Biochemist: What surface of the target does this nanobody cover? The target is a bacterial STAS/SEC14 domain-containing protein.

The target sequence is: MRYNPKFKIWLDNNVLIAMVKGSWSQQDAEDFAQEFKAVVTPLLGDDWASVMLLDNWHLGVPGIEPVIKDLVRWKIARGLRYSAHVYWPSTVKEFQLDKMVQDVNSRFELQKFKQPQQAFDWLETHGFNTDNQQKLAVD

The starting nanobody is: QLQLVESGGGLVQAGGSLRLSCTASGSTFPYGWFRQGPGKEREFVAVILRFTDLTYYVDSVKGRFTISRDNAKNTLYLQMNSLKSEDTAVYYCAAYSASADDDLYWGKGTRVTVSS

Co-folded model of the target and the binder:
């Protein structure tokens, strides 16, 4: 298999879920951005939310930062209301994420969690429910 | 500038079938089909994910339409079976470019007319 992707992205109701892993090249970020836009297509025109599972992501080269920053701006412009980032505390991971994910506005909120269930519970309080949370435990 | 070429549209009786094709050139990657019916806004029909081959369909076409891809030809297909008059629309192929700031690239579309 030529492409063994360092991510998986899928929809559960109006929630986009992304599991990311490994150390990213710029190409990995570009592939992720394209796939992200394709997966979210059925939700465009409505408000939606996302869960980013980042525990197994081991950072990326600096070249990923403008790619992901552009993707974040794209998401917010196209209906992203809430994003939950899930990872065990890591100063270096937080630093790179902060460079790429900036701004909270009146229509967008980002929260950080240590556990996936906390992220899903938080989204549920905002009306964004999921049906297959247990799929994450199977991995 | 058009970098996507759709084909395969035409007139077909209800219950019939058509296969749409979309061939992309340059640095564009086709991933989805949209359609615009008479007096309606453009709507999502089907997407196929580049890396996982997962597919998503609008509810009204599930079980009747199948999206597929030939990576060697950079070509996207939409097999449309059990066609209904409600499927009458111009069908557009959609793509992203790795280097583009734009939301989507669109072809000029291919017209599908389903007669009763």
């Amino acid at each position: 298999m030529r492409y063994n992707p360092k991510f998986k992205i899928w929809l559960d109701n109006n929630v986009l879920i992304a599991m990311v892993k490994g150390s990213w090249s710029q190409q990995d970020a570009e592939d992720f951005a394209q796939e992200f836009k394709a997966v979210v297509t059925p939700l465009l025109g409505d408000d939606w939310a996302s869960v980013m599972l980042l525990d197994n992501w081991h950072l990326g080269v600096p070249g990923i930062e403008p790619v992901i920053k552009d993707l974040v701006r794209w998401k917010i412009a196209r209906g992203l209301r809430y994003s939950a980032h899930v990872y065990w505390p890591s100063t270096v991971k937080e630093f790179q994420l902060d460079k790429m994910v900036q701004d909270v506005n009146s229509r967008f909120e980002l929260q950080k969690f240590k556990q996936p269930q906390q992220a899903f519970d938080w989204l549920e309080t905002h009306g964004f429910n999921t049906d297959n949370q247990q799929k994450l435990a199977v991995d | 500038q058009l970098q996507l070429v759709e084909s395969g549209g035409g007139l077909v009786q209800a219950g019939g079938s058509l296969r749409l094709s979309c061939t992309a050139s340059g640095s564009t990657f086709p991933y989805g089909w949209f359609r615009q019916g008479p007096g309606k806004e453009r709507e999502f029909v089907a997407v196929i994910l580049r890396f996982t081959d997962l597919t998503y369909y609008v509810d009204s076409v599930k079980g009747r339409f199948t999206i597929s891809r030939d990576n060697a030809k950079n070509t996207l297909y939409l097999q449309m079976n059990s066609l209904k008059s409600e499927d009458t629309a111009v069908y557009y192929c959609a793509a992203y470019s790795a280097s583009a700031d734009d939301d989507l690239y669109w072809g000029k579309g291919t017209r599908v007319t389903v007669s009763s």

Structural biologist: It covers a mostly helical surface with neighboring strand and loop residues, where charged and nonpolar side chains lie side by side. All structures, and all gains or losses in binding, are computed rather than measured. Numbering runs sequentially along each chain, without an antibody scheme. Each mutant is compared with its parent, the best design up to that point.

Biochemist: What happens with arginine in place of the binder's Asp102?

Structural biologist: Predicted binding is reduced. Asp102, in CDR3, has no steady contact with the target in the parent, and the mutant cannot be placed with confidence, so the contacts do not explain the result. Reversing the charge near the target's Lys37 may be the cost.

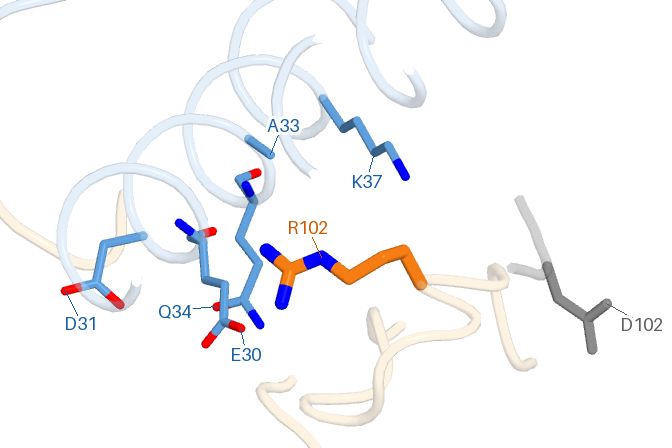
Arginine (orange) in place of Asp102 (gray), overlaid on the parent's pose, with target residues including Asp31, Gln34 and Lys37 in blue. Only one of the repeated predictions is pictured each time, with dashes for its possible hydrogen bonds; the text counts only contacts that most of the models share.

Biochemist: And tyrosine in place of Phe29, in CDR1?

Structural biologist: That mutant is expected to be a weaker binder. Phe29 only grazes the target's Gln34, and with tyrosine the binding geometry becomes uncertain. The substitution adds just a hydroxyl, and so marginal a contact offers no clear reason for the loss.

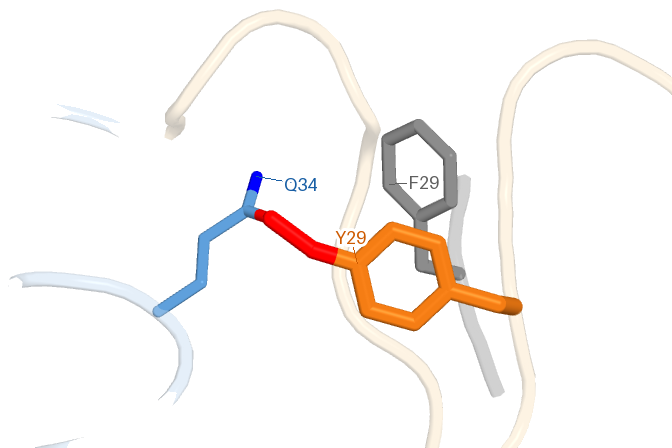
Tyrosine in place of Phe29, shown with the target's Gln34.

Biochemist: How does serine do in place of Tyr96, in CDR3?

Structural biologist: It is computed to be highly unfavorable. Tyr96 rests against the target's Lys37, whose long aliphatic stem suits an aromatic ring. No reliable complex emerges for the mutant, but serine is probably too short to supply that packing.

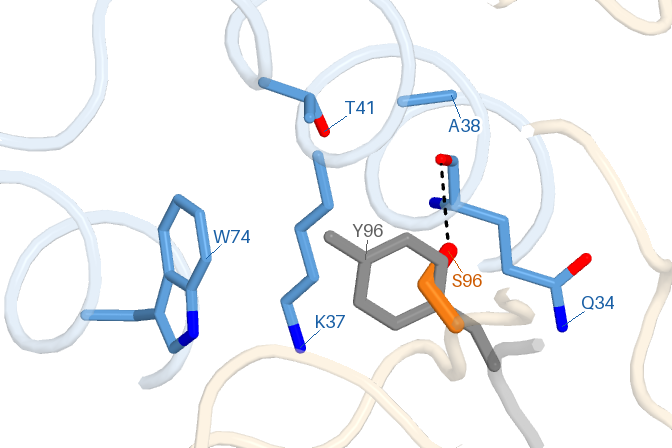
Serine in place of Tyr96, with the target's Lys37, Thr41 and Trp74.

Biochemist: What about aspartate in place of Tyr96?

Structural biologist: Predicted binding is far weaker. A carboxylate could in principle pair with the target's Lys37, but there is no dependable pose to support such a pair. I infer that a short, charged side chain cannot replace the ring's broad contact with the lysine.

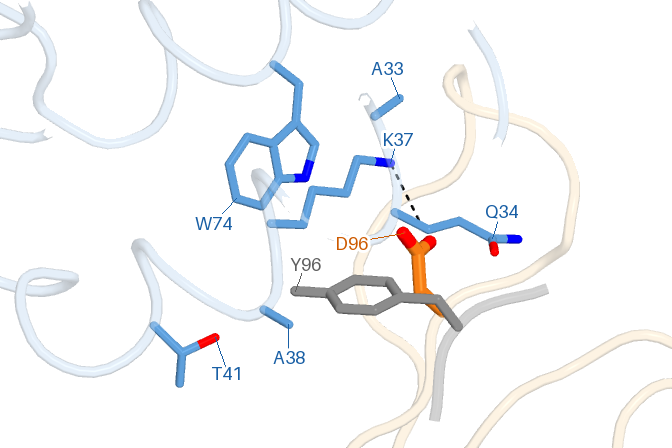
Aspartate in place of Tyr96, with the target's Lys37, Ala38 and Trp74.

Biochemist: In CDR2, what does phenylalanine do in place of Leu49?

Structural biologist: It is predicted to be strongly deleterious. Leu49 lies against the target's Glu35, Ala38 and Val39, along one face of a helix. The mutant's placement is uncertain, though a rigid ring plausibly needs more room than that face allows.

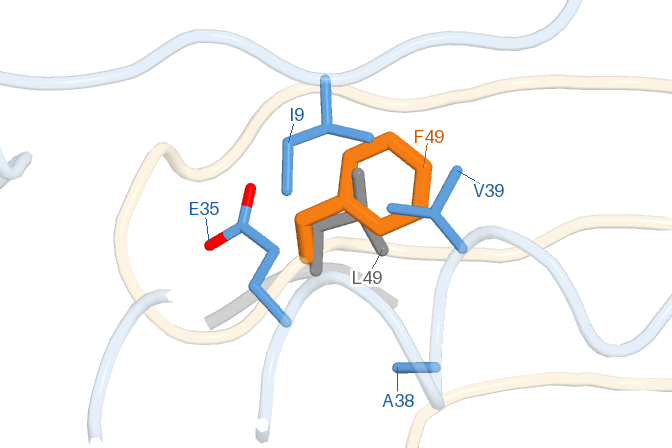
Phenylalanine in place of Leu49, with the target's Ile9, Glu35, Ala38 and Val39.

Biochemist: And lysine in place of Tyr96?

Structural biologist: Predicted binding is greatly reduced. The ring that lies on the target's Lys37 is gone, and no convincing arrangement replaces it. Lysine has length, but it is flexible and would bring a positive charge close to another, which may add to the loss.

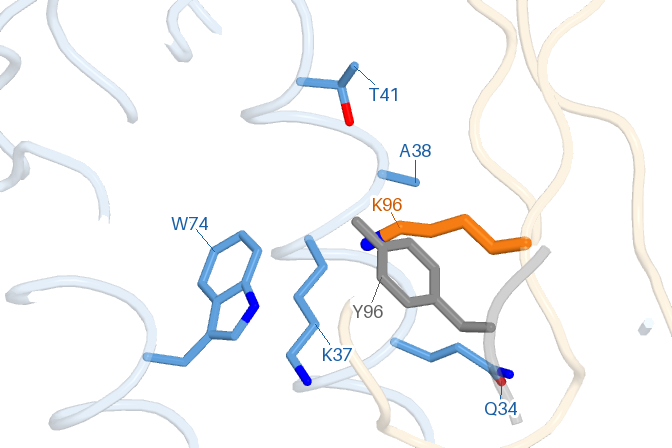
Lysine in place of Tyr96, with the target's Gln34, Lys37 and Trp74.

Biochemist: How does methionine fare in place of Leu49?

Structural biologist: This mutant is expected to be a much weaker binder. Leucine's contacts with the target's Glu35, Ala38 and Val39 give way to an unresolved interface. Methionine is similarly nonpolar but longer, so hydrophobicity alone seems insufficient, and reach or shape may matter.

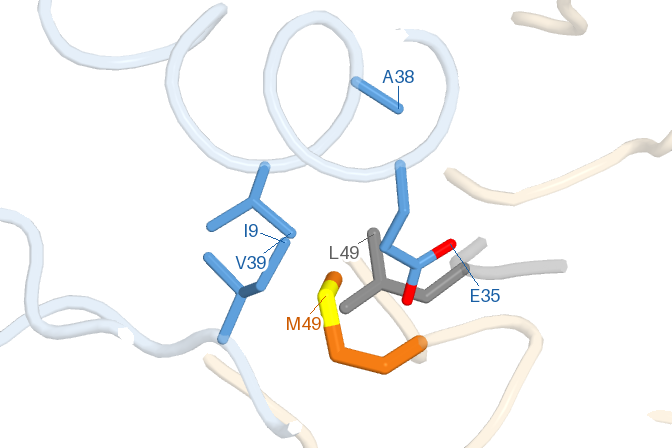
Methionine in place of Leu49, with the target's Glu35, Ala38 and Val39.

Biochemist: What follows from alanine in place of Arg50?

Structural biologist: The substitution is computed to be very unfavorable. In the parent, this CDR2 arginine forms a salt bridge with the target's Asp31, a hydrogen bond to Gln34 and a backbone hydrogen bond with Glu35. The mutant has no trustworthy pose, probably because alanine lacks the charge and side-chain donors that suit this acidic patch.

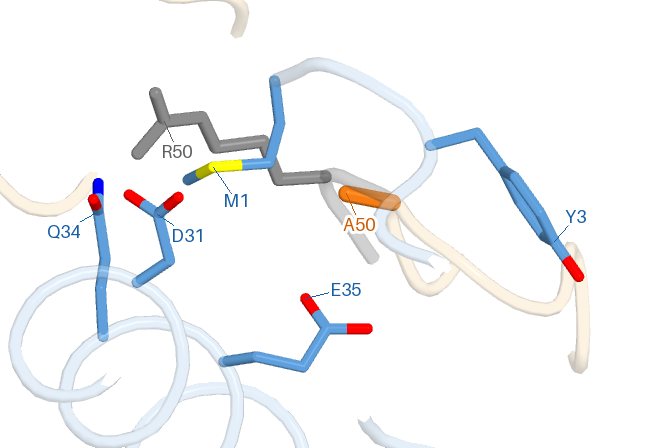
Alanine in place of Arg50, with the target's Asp31, Gln34 and Glu35.

Biochemist: What about arginine in place of Leu49?

Structural biologist: Predicted binding is much weaker. Although the target's Glu35 offers a possible charge partner, leucine's other neighbors there, Ala38 and Val39, are nonpolar. The complex is poorly defined, and I suspect that a long, charged side chain is hard to accommodate against them.

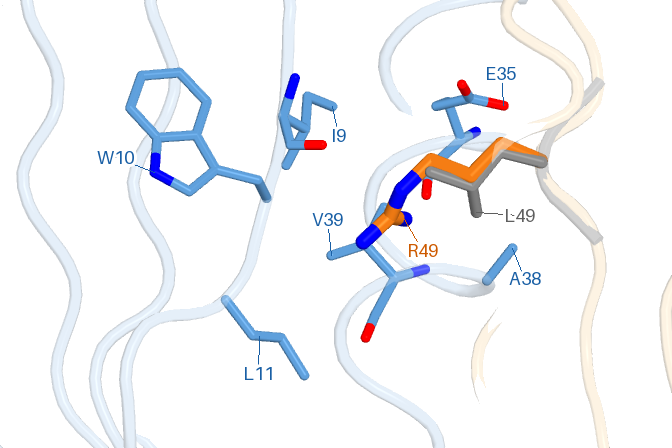
Arginine in place of Leu49, overlaid on the parent's pose, with the target's Trp10, Glu35, Ala38 and Val39.

Biochemist: And leucine in place of Ala98, in CDR3?

Structural biologist: That is predicted to be highly deleterious. Ala98 just brushes the target's Gln34, and the mutant finds no well-defined position. Extra bulk might crowd the helix or alter the loop, but the contacts leave the cause open.

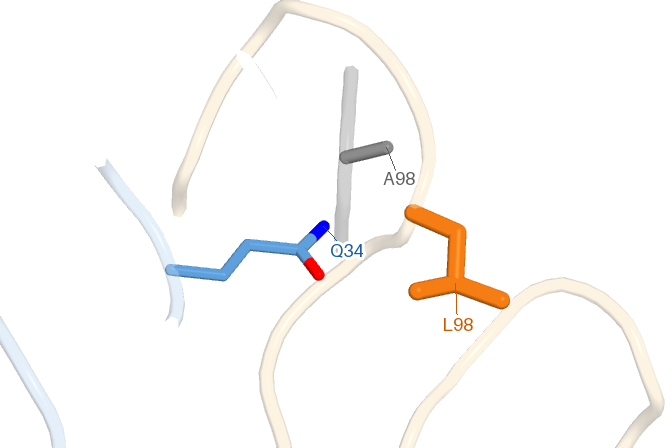
Leucine in place of Ala98, overlaid on the parent's pose, with the target's Gln34.

Biochemist: What does tyrosine do in place of Leu49?

Structural biologist: Predicted binding is sharply reduced. No credible interface replaces leucine's packing against the target's Glu35, Ala38 and Val39. Tyrosine, phenylalanine, methionine and arginine differ in chemistry but all extend farther than leucine, which suggests that space is limited.

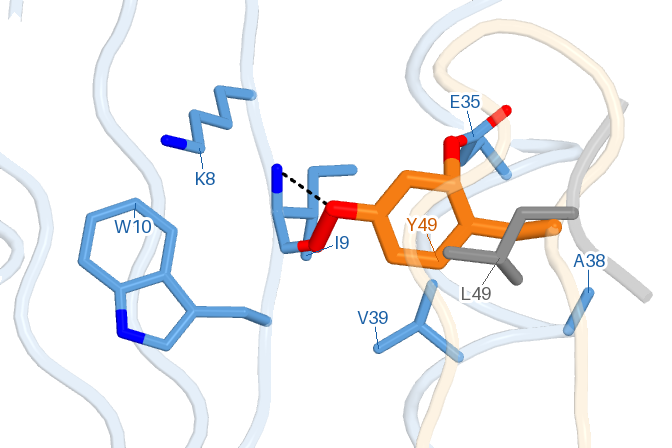
Tyrosine in place of Leu49, with the target's Ile9, Trp10, Glu35 and Val39.

Biochemist: How about phenylalanine in place of the binder's Tyr31, in CDR1?

Structural biologist: It is computed to be strongly unfavorable. Tyr31 contacts the target's Ala38 and hydrogen-bonds to Thr41. Phenylalanine keeps the bulky ring without the hydroxyl that may compensate for housing it, although the mutant's geometry is too uncertain to confirm that.

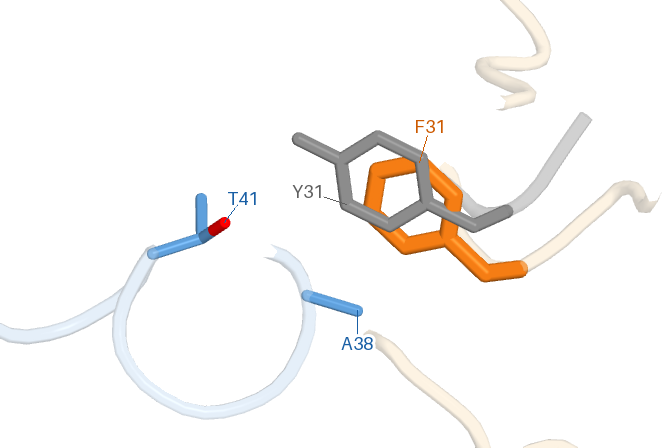
Phenylalanine in place of Tyr31, with the target's Ala38 and Thr41.

Biochemist: And valine in place of Phe51, in CDR2?

Structural biologist: The mutant is expected to be a far weaker binder, so the starting design remains the parent. Phe51 spans the target's Pro5 and Phe7 and the helical Asp31 and Glu35. Valine gives no reliable placement, and is presumably too small to bridge those parts of the surface.

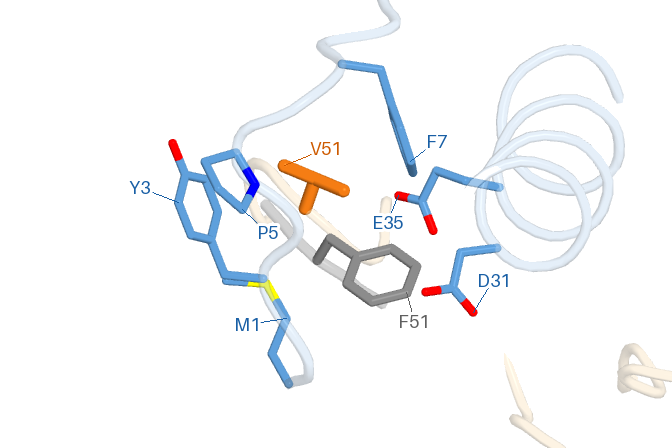
Valine in place of Phe51, with the target's Pro5, Phe7, Asp31 and Glu35.

Biochemist: What happens with isoleucine in place of Tyr31?

Structural biologist: Predicted binding is greatly improved, and this mutant becomes the parent. Where tyrosine touches the target's Ala38 and hydrogen-bonds to Thr41, isoleucine packs against Thr41, whose methyl group suits an aliphatic partner.

Elsewhere, the binder's Val47 gains contact with the target's Pro42, Arg50 with Gln34, and Thr52 with Glu35 through a backbone hydrogen bond, while Phe51 leaves Pro5. The smaller side chain may let the nanobody settle differently along the helix.

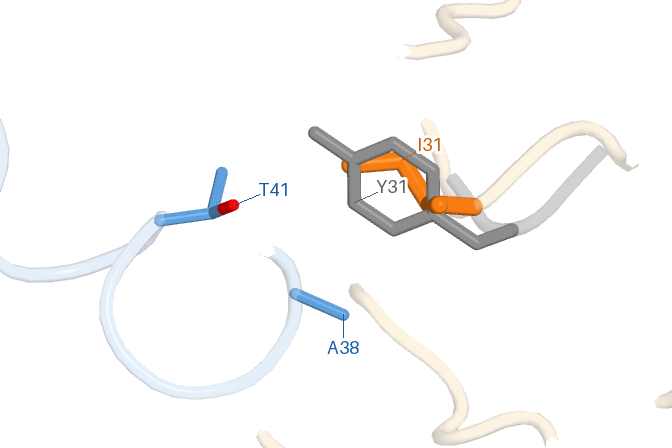
Isoleucine in place of Tyr31, with the target's Ala38 and Thr41.

Biochemist: On that parent, what does leucine do in place of Tyr96?

Structural biologist: It is predicted to be strongly deleterious. In this parent, Tyr96 lies against the target's Lys37 and Trp74, and hydrogen-bonds to Thr41 and the Lys37 backbone. Leucine retains only the Lys37 packing. The target's Gln34 also gains packing from the binder's Phe29 and loses it from Arg50. Leucine apparently lacks the reach and polar tip that this site favors.

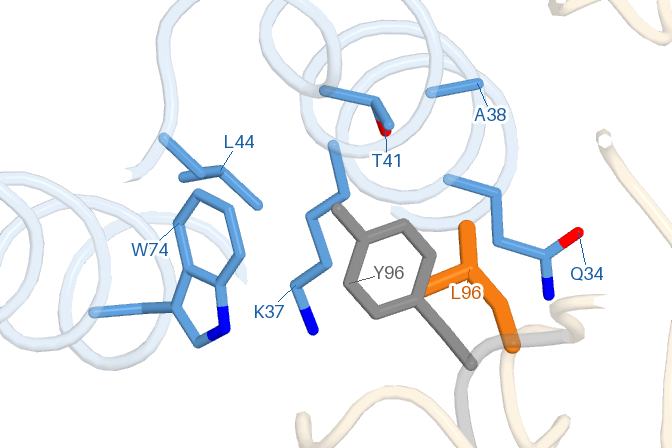
Leucine in place of Tyr96, with the target's Lys37, Thr41, Leu44 and Trp74.

Biochemist: And phenylalanine in place of Tyr96?

Structural biologist: Predicted binding is far weaker, and the complex is no longer well defined. The ring remains, but without the hydroxyl the side chain cannot hydrogen-bond to the target's Thr41 or the Lys37 backbone. That suggests aromatic packing alone is not enough here.

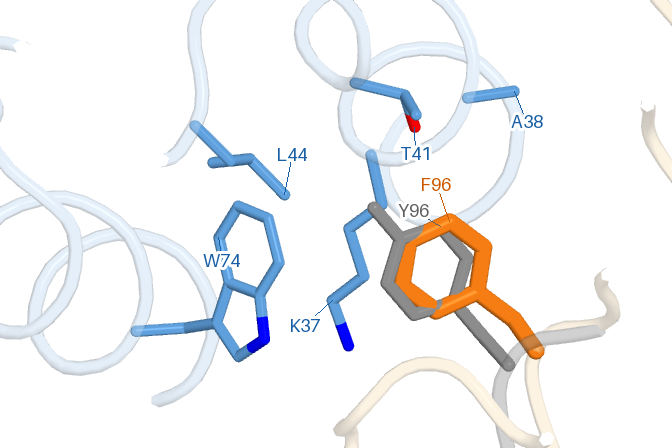
Phenylalanine in place of Tyr96, with the target's Lys37, Thr41 and Trp74.

Biochemist: How does alanine fare in place of Leu49?

Structural biologist: It is computed to be favorable, and is carried forward with Ile31 as the new parent. Alanine only skims the target's Glu35, Ala38 and Val39, which leucine packs against, but the binder's Leu54 now reaches the target's Trp10 and Val39. Less bulk may let CDR2 seat itself better, consistent with the losses for all the longer side chains in the earlier parent.

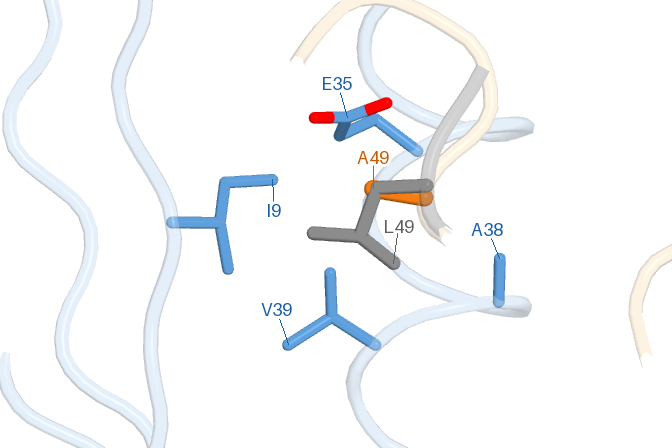
Alanine in place of Leu49, with the target's Ile9, Glu35, Ala38 and Val39.

Biochemist: With Ala49 present, what about tyrosine in place of Ile31?

Structural biologist: Predicted binding is essentially unchanged, and the parent keeps Ile31. Here isoleucine contacts the target's Ala38 and Thr41, whereas tyrosine contacts only Ala38. The binder's Val47 shifts from Ala38 to Thr41, Leu54 loses the target's Val39, and Asp102 loses a backbone hydrogen bond with Trp74.

Isoleucine's advantage therefore seems to depend on context. Perhaps tyrosine and Leu49, which both touch the target's Ala38, crowd the interface together, and Ala49 relieves that.

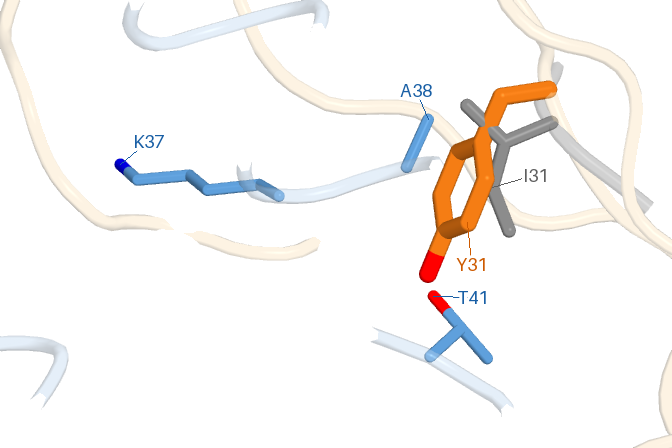
Tyrosine in place of Ile31, with the target's Lys37, Ala38 and Thr41.

Biochemist: Which design ranks highest overall?

Structural biologist: The one with isoleucine in place of Tyr31 and alanine in place of Leu49. It is expected to be a much stronger binder than the start, and its interface is modelled with confidence.

Its sequence is: QLQLVESGGGLVQAGGSLRLSCTASGSTFPIGWFRQGPGKEREFVAVIARFTDLTYYVDSVKGRFTISRDNAKNTLYLQMNSLKSEDTAVYYCAAYSASADDDLYWGKGTRVTVSS

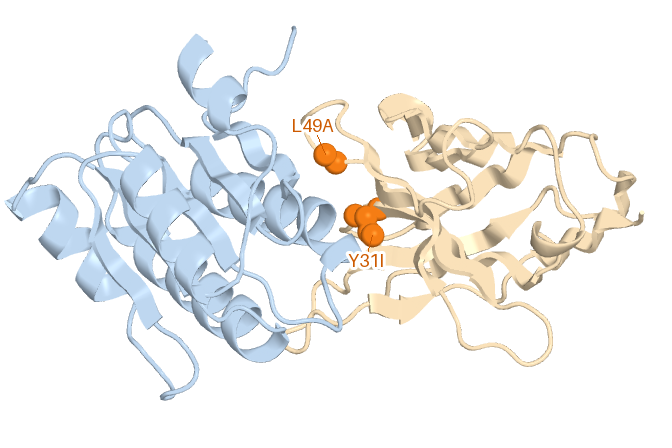
The whole final complex, with the target pale blue, the binder pale orange, and the Ile31 and Ala49 side chains as orange spheres.

Biochemist: So what does this target want from a binder?

Structural biologist: The predictions favor nonpolar cover over the target's Ala38, Thr41 and Pro42, supplied by the binder's Ile31, Phe34, Phe44 and Val47. Beside them, they favor a small residue at position 49, with Leu54 reaching the target's Trp10 and Val39, and Tyr56 meeting Leu11 and Pro42. With Ala49 present, isoleucine and tyrosine serve about equally at position 31.

On one flank, they favor Arg50 near the acidic patch and a large aromatic, Phe51, against the target's Tyr3, Phe7 and the helix, while Thr52 hydrogen-bonds to Glu35. On the other, they favor Tyr96, with both ring and hydroxyl, against the target's Lys37 and Trp74. Acidic CDR3 residues complete that side, with Asp102 pairing with the target's Lys37 and Asp103 with Arg78. The roles of binder positions 34, 44, 47, 52, 54, 56 and 103 rest on modelled contacts alone.

The predictions disfavor side chains longer than leucine at 49, trimming Arg50 or Phe51, and every replacement tried for Tyr96. In the starting design, they also disfavor tyrosine at 29, phenylalanine at 31, leucine at 98 and arginine at 102.